The target is peptidyl-tRNA hydrolase from Leishmania.

Target sequence: MDVAAADEDSWEWITSSTSDEDSDSVEVDSEYEQMEALRLKMVFVVRNEVELNITAQEVVVFTASAGIQLVELLQQETNLTAVPSTSASLSVGVAGLQDHQRWRHWYLWWNRIGCGKITLKCPNKDTMERIIATAQKHRLPMVQVRHSEIAVPGAAQTTTVPKTSDVVVVALGPAPSKVLEPITGSLKLYS

Starting minibinder: DFLSFFFNVDFFFNSFNEILDFAFYSYQELKKIIGDPELAKEMVLARLAYLAKKSKEKEEKKKQ

This is the structural model for those sequences.
């Protein structure tokens, strides 16, 4: 019986242990083990179809930008409507305070436990749009990077490929692997 | 000294995770040093673009 979507309920009451035993180390070890068992991951979904004509430099920059923006969002203690003034497009939906607190809780543990990251290849636009919609439905932390939004310093300057408004990278999480797998589990690793 | 490391790093990344680890670490350290999160982000992205270009040039020389 997978704990697919009920993370919040099992999370809260499981960690409210009745105590006791007499050791701080036992309590700390128990919460650490519970969080480690979640296998918190930050997932990057990358489009690199030939038709997009995206260079290796651009993939690196787009993915790093998405990750940094997601970290910026999660490092804020409260974030009800923050919209960056930069050219990078953030399409994080308006999160309630409860969502933001849950996302920060996952982020802080993810950062402590080793910052696990997975980069996946997205085969086409339709698949990317379905992933975005599903992540929004599941209320996950997310940043979207569009092809047209980031100028890459030092990229091939003779390239005149028309930029599109297509989303080319999505960063999700950090979130439990069980929550992420239904959304992205069919994708192959990006190499 | 982080700045010396950041501007003098010259290595191949073996995986995308290593690239992202470098990016996150460098962003946080630069943000502390210069106090401007947007400039810190721009500097990290520019450095990554440079390193990726250098890695591609070195790989092309080996194929010759």

None of these binders has been made or assayed, so every structure and binding effect here is a prediction.

## Candidate 1

What does L45->A/A46->V/A49->M do to the starting binder? Computed binding goes down. Binder L45 rests against target V61, A64 and S65, whereas alanine touches only P153. Binder V46 stays on target P153, and M49 trades a backbone hydrogen bond to Q57 for packing on Q57, V61 and V152, apparently too little compensation.

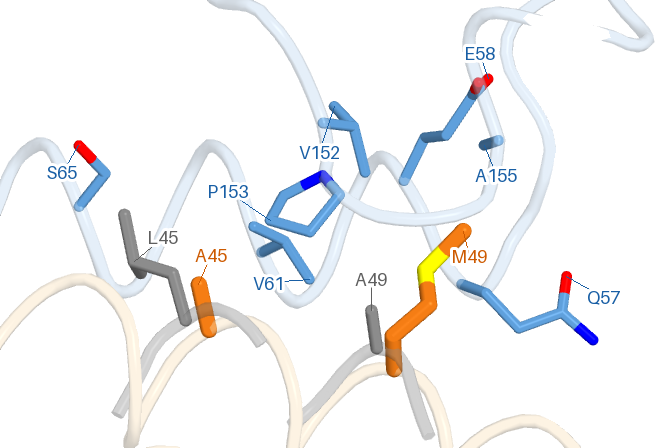
A49->M and L45->A near target Q57, V61 and P153, with old side chains gray, new ones orange and target residues blue. Only one of the repeated predictions is pictured each time, with dashes for its possible hydrogen bonds; the discussion ignores those that don't recur across predictions.

## Candidate 2

How does I19->G/E38->L/L45->Q fare? It is predicted to diminish binding sharply, and no reliable bound structure emerges. Removing binder E38 should ease repulsion from target E72, but the other mutations strip hydrophobic side chains from target V60 and V61.

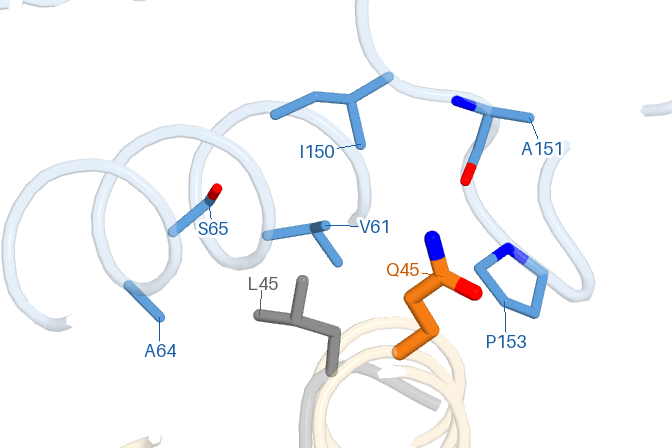
L45->Q, overlaid on the earlier pose, beside target V61, A64 and S65.

## Candidate 3

What happens with Q28->H/K41->T? Computed binding goes up, making this the current lead. Binder H28 only grazes target Q75, where glutamine made a hydrogen bond. Binder T41 keeps lysine's contact with target I68 but loses its salt bridge to E72. Elsewhere, binder K53 reaches target Q57, F16 leaves V60, and E38 no longer sits near the like-charged E72. That relief may help, though neither mutation can be credited alone.

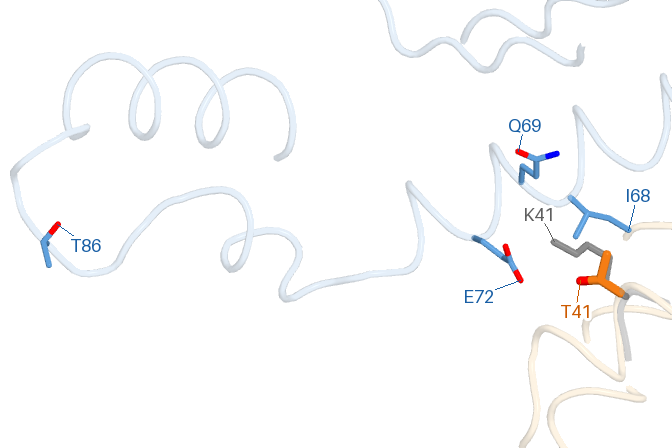
K41->T beside target I68, Q69 and E72.

## Candidate 4

How does the current lead respond to L20->F/V44->N? Computed binding goes down steeply, leaving the pose uncertain. Binder L20 fits against target F44, T63 and K117, where a ring may be too bulky. Asparagine at binder position 44 also replaces a nonpolar partner for target I68 with a polar one.

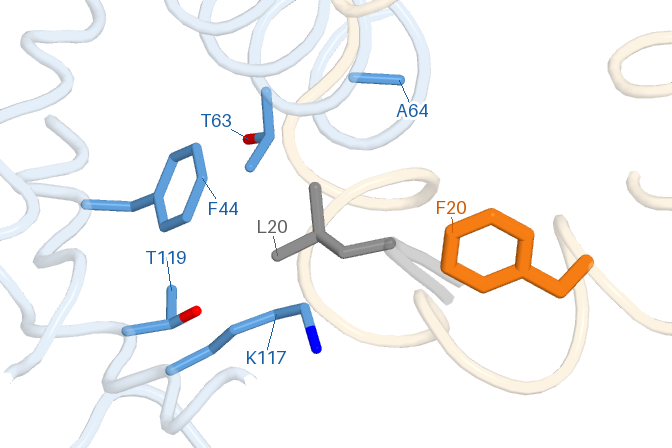
L20->F, placed on the earlier pose, near target F44, T63 and K117.

## Candidate 5

What about L20->F/F24->Y/L45->N? The trio is predicted to diminish binding greatly, and the complex cannot be modelled with confidence. Besides possible crowding at binder position 20, it adds a hydroxyl to a ring lying near target I68, V71 and W110, and offers target V61 an amide in place of leucine.

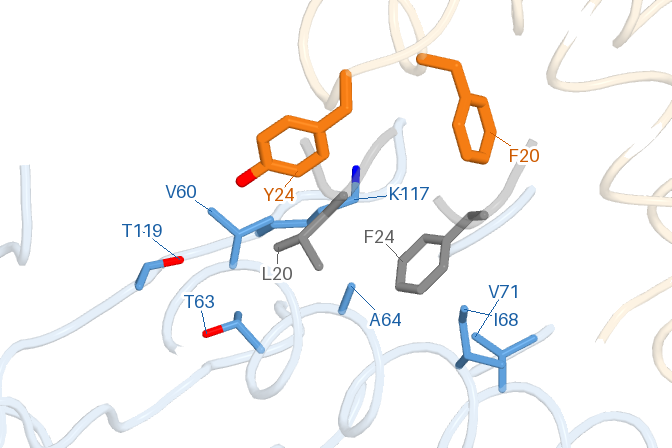
F24->Y and L20->F, superimposed on the earlier pose, near target T63, I68, V71 and K117.

## Candidate 6

Where does N17->S/P37->L/A52->G lead? Computed binding goes down a long way, with no dependable pose. Binder N17 and P37 only brush target K117 and E72, and A52 rests on Q57, so contacts explain little. Removing a proline and putting glycine in a helix may disturb the binder's own shape.

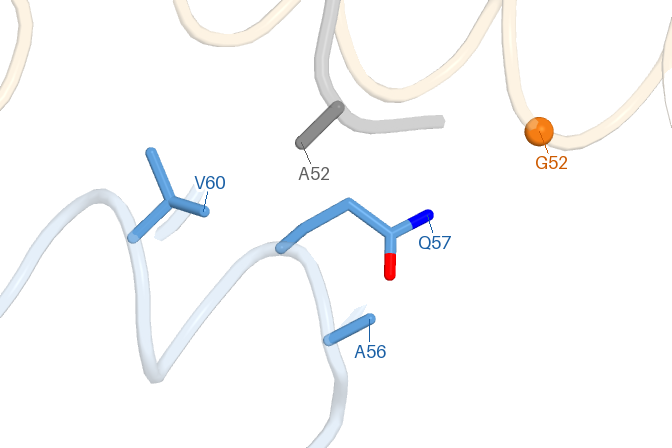
A52->G, mapped onto the earlier pose, beside target A56, Q57 and V60.

## Candidate 7

What is the effect of I19->D/P37->L? Again computed binding goes down heavily, and the binder's placement is unresolved. Binder I19 covers target V60, a poor neighbor for a charged aspartate, although the proline mutation could share the blame.

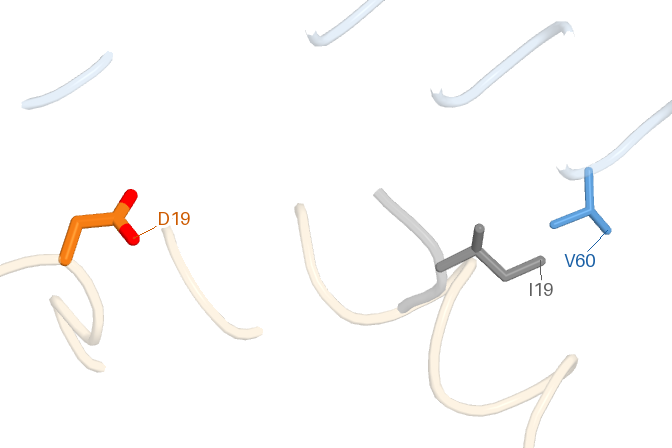
I19->D, drawn on the earlier pose, next to target V60.

## Candidate 8

How does F16->E/K31->R/A49->R turn out? It is predicted to diminish binding substantially. Binder F16 spans target V59, T63, T119 and Y190, while glutamate holds only T119, adding a hydrogen bond there. Binder R31 retains the bond to target Q75, and R49 meets V61 as L45 loses it. The reduced hydrophobic cover probably outweighs the polar gains.

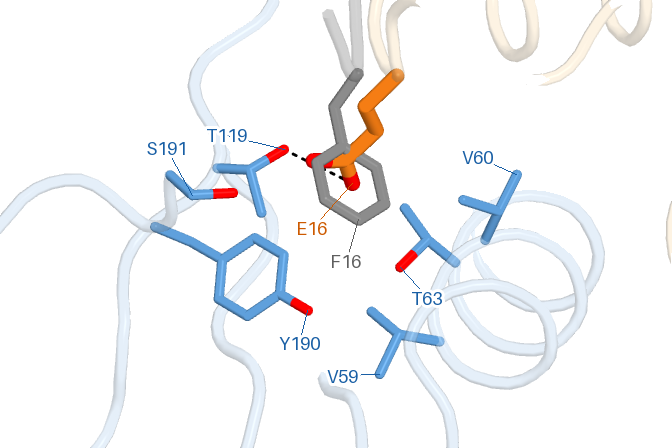
F16->E among target V59, T63, T119 and Y190.

## Candidate 9

What comes of D21->K/L45->F? Computed binding goes down markedly, and no trustworthy arrangement is found. Binder D21 forms a salt bridge with target K117, which lysine would turn into repulsion. Phenylalanine may also overfill the space by target V61, A64 and S65.

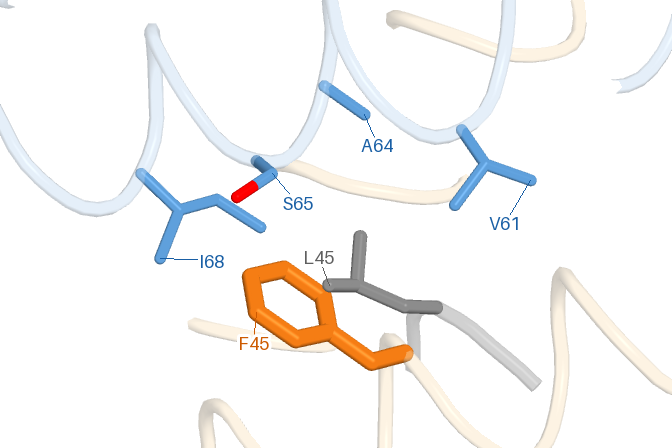
L45->F beside target V61, A64, S65 and I68.

## Candidate 10

Does I19->L/F24->I change anything? Yes, computed binding goes down. Binder L19 still covers target V60. Binder F24, however, touches target M42, G67, I68, V71, W110 and K117, and isoleucine keeps only V71. Branching close to the backbone may make it an awkward fit.

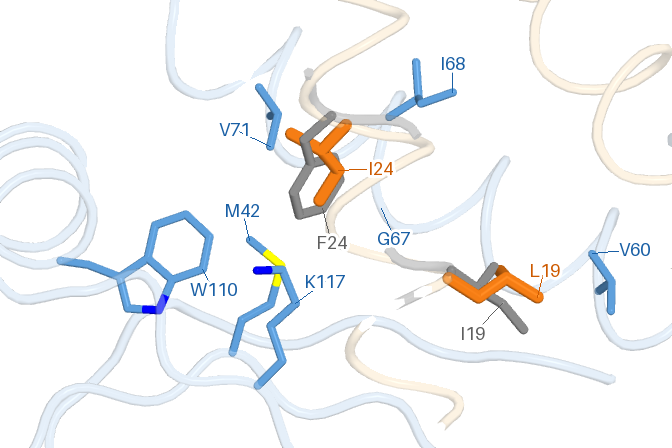
F24->I and I19->L near target V60, G67, I68 and V71.

## Candidate 11

What follows from A49->V/A52->G? The pair is predicted to diminish binding. Binder V49 gains a backbone hydrogen bond to target Q57, but G52 scarcely reaches that residue and binder K53 loses it. Thinner packing around target Q57 and a more flexible binder helix are plausible causes.

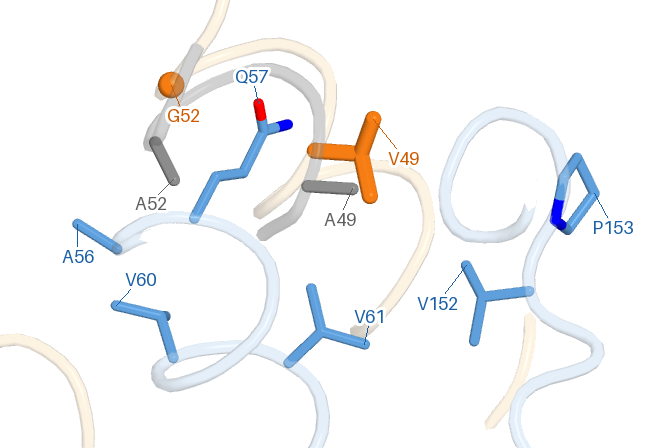
A49->V and A52->G near target Q57, V60 and V61.

## Candidate 12

How does D21->S/L45->V compare with the current lead? Computed binding goes down. Binder S21 makes a hydrogen bond to target K117 in place of the salt bridge. The shorter binder V45 keeps target V61 but lets go of A64 and S65, so both sites probably hold less well.

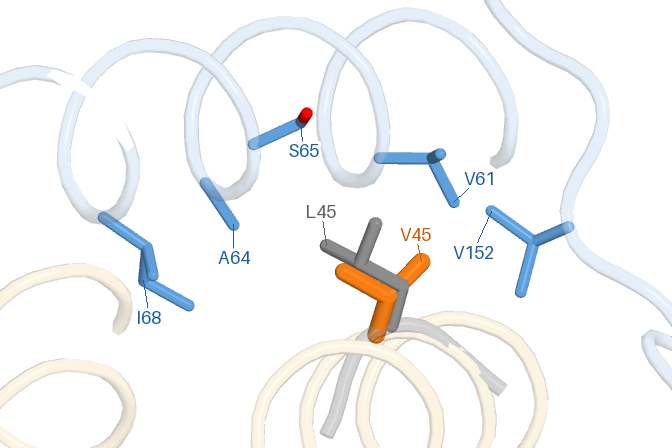
L45->V near target V61, A64 and S65.

## Candidate 13

And A46->N/L48->R? These mutations are predicted to diminish binding severely, with no convincing complex. Binder A46 hardly meets target P153, but L48 lies on V60, where arginine would bring a charge against a nonpolar surface.

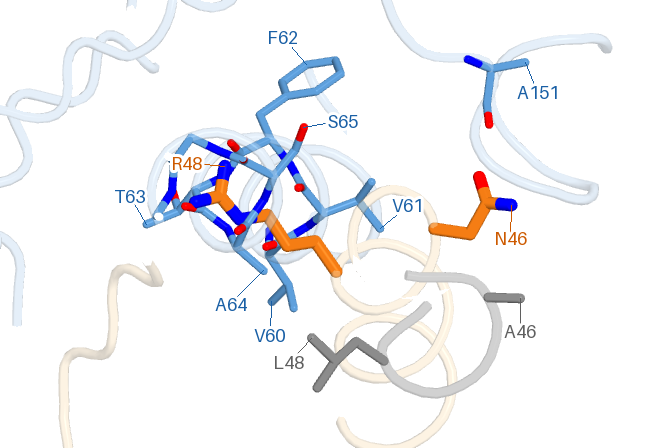
L48->R and A46->N, set onto the earlier pose, near target V60, V61 and A64.

## Candidate 14

What does P37->E/T41->V/L48->F bring? Computed binding goes down by a wide margin, and the pose is doubtful. Binder E37 could repel target E72, and F48 could crowd V60. Valine at binder position 41 looks compatible with target I68, but its effect cannot be separated out.

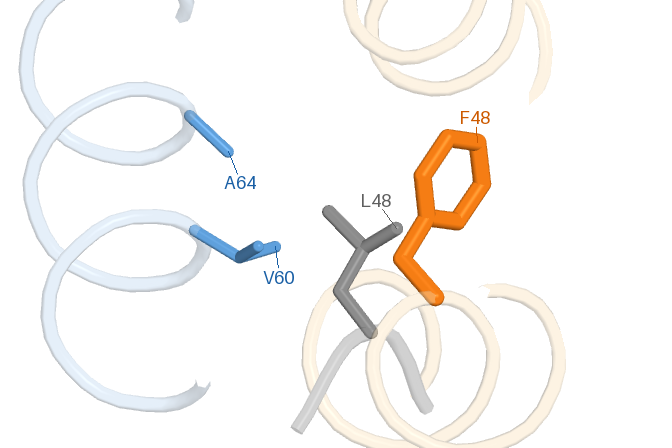
L48->F beside target V60 and A64.

## Candidate 15

Does E38->K/R47->Q make a difference? Computed binding stays about level. Neither binder position touches the target consistently, before or after, which probably explains why the charge changes matter so little. The current lead stays.

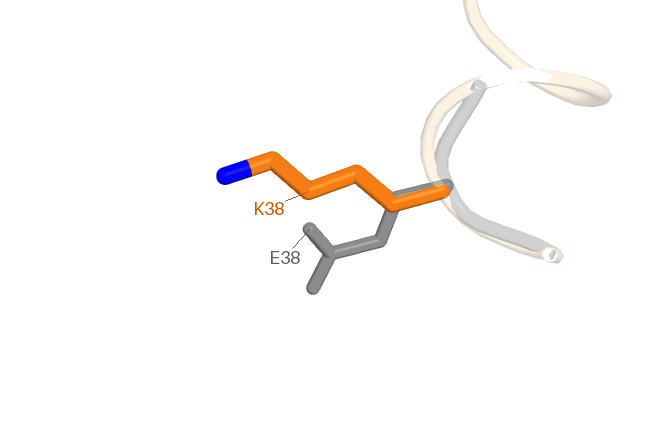
E38->K, with no target residue close enough to draw.

## Candidate 16

What results from A23->L/Y27->H/L48->A? Computed binding goes down drastically. Binder H27 keeps tyrosine's contacts with target I68 and E72 and adds a hydrogen bond to E72. The larger L23 still only skims the target. Binder A48 barely reaches target V60, and I19 slips off it too, so uncovering that valine is a likely cost.

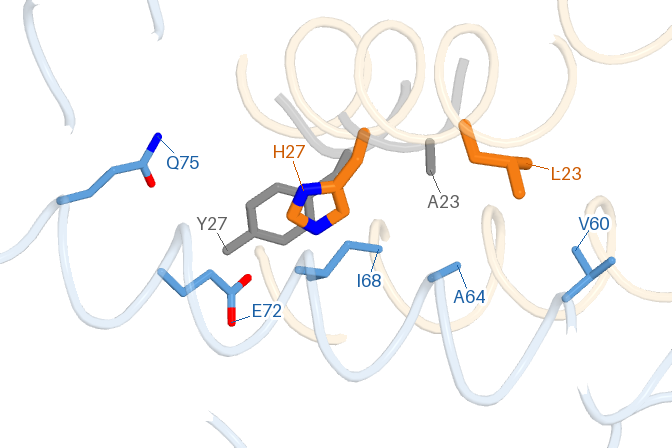
Y27->H and A23->L near target V60, A64, I68 and E72.

## Candidate 17

What does F16->L/F24->L/Y27->H do? It is predicted to boost binding and becomes the current lead. Binder L16 preserves the contacts with target V59, T63, T119 and Y190, and H27 those with I68 and E72. Binder L24 touches less than phenylalanine but, unlike isoleucine, keeps target G67 and I68 alongside V71.

Elsewhere, binder N17 forms a hydrogen bond to the backbone of target K117, A23 settles on A64, and K31 gains a salt bridge to E72. Smaller side chains may let the helix seat better, though no single mutation can claim the gain.

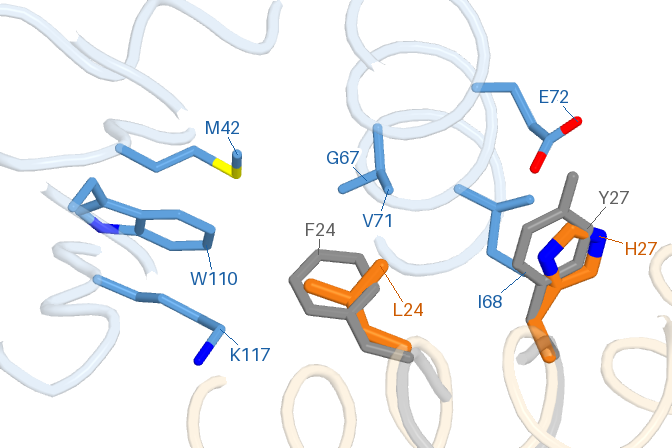
F24->L and Y27->H near target G67, I68, V71 and E72.

## The final design

Candidate 17 is the best overall, carrying F16->L/F24->L/Y27->H/Q28->H/K41->T. Its interface is modelled with confidence, and its computed binding is far above that of the start.

Final sequence: DFLSFFFNVDFFFNSLNEILDFALYSHHELKKIIGDPELATEMVLARLAYLAKKSKEKEEKKKQ

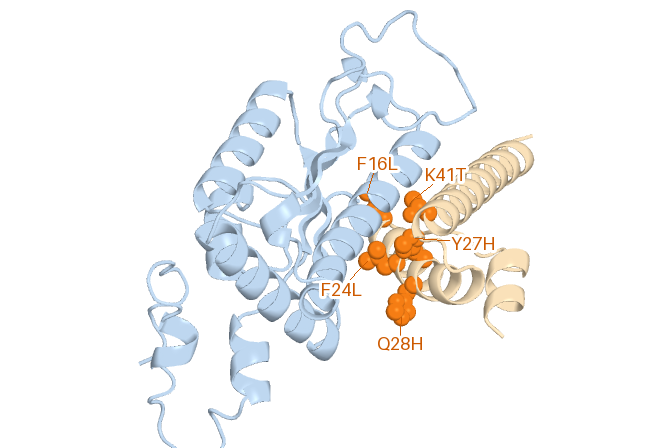
The final complex, with the target pale blue, the binder pale orange and side chains that differ from the start as orange spheres.

The predictions favor medium-sized hydrophobic side chains on the binder's second and third helices, although every candidate changes several positions at once. Leucine suits binder position 16 against target V59, T63, T119 and Y190, position 20 against F44, T63 and K117, position 24 against G67, I68 and V71, and position 45 against V61, A64 and S65. Binder I19 and L48 cover target V60, while H27, T41 and V44 surround I68. Alanines at binder positions 23 and 52 fit against target A64 and Q57.

Among polar contacts, the predictions favor binder D21 and N17 paired with target K117, and binder K31 with target E72 and Q75. They disfavor charged, amide or very small replacements for the central hydrophobic residues, aromatic rings at binder positions 20, 45 and 48, glycine in the contacting helices, and possibly the loss of binder P37.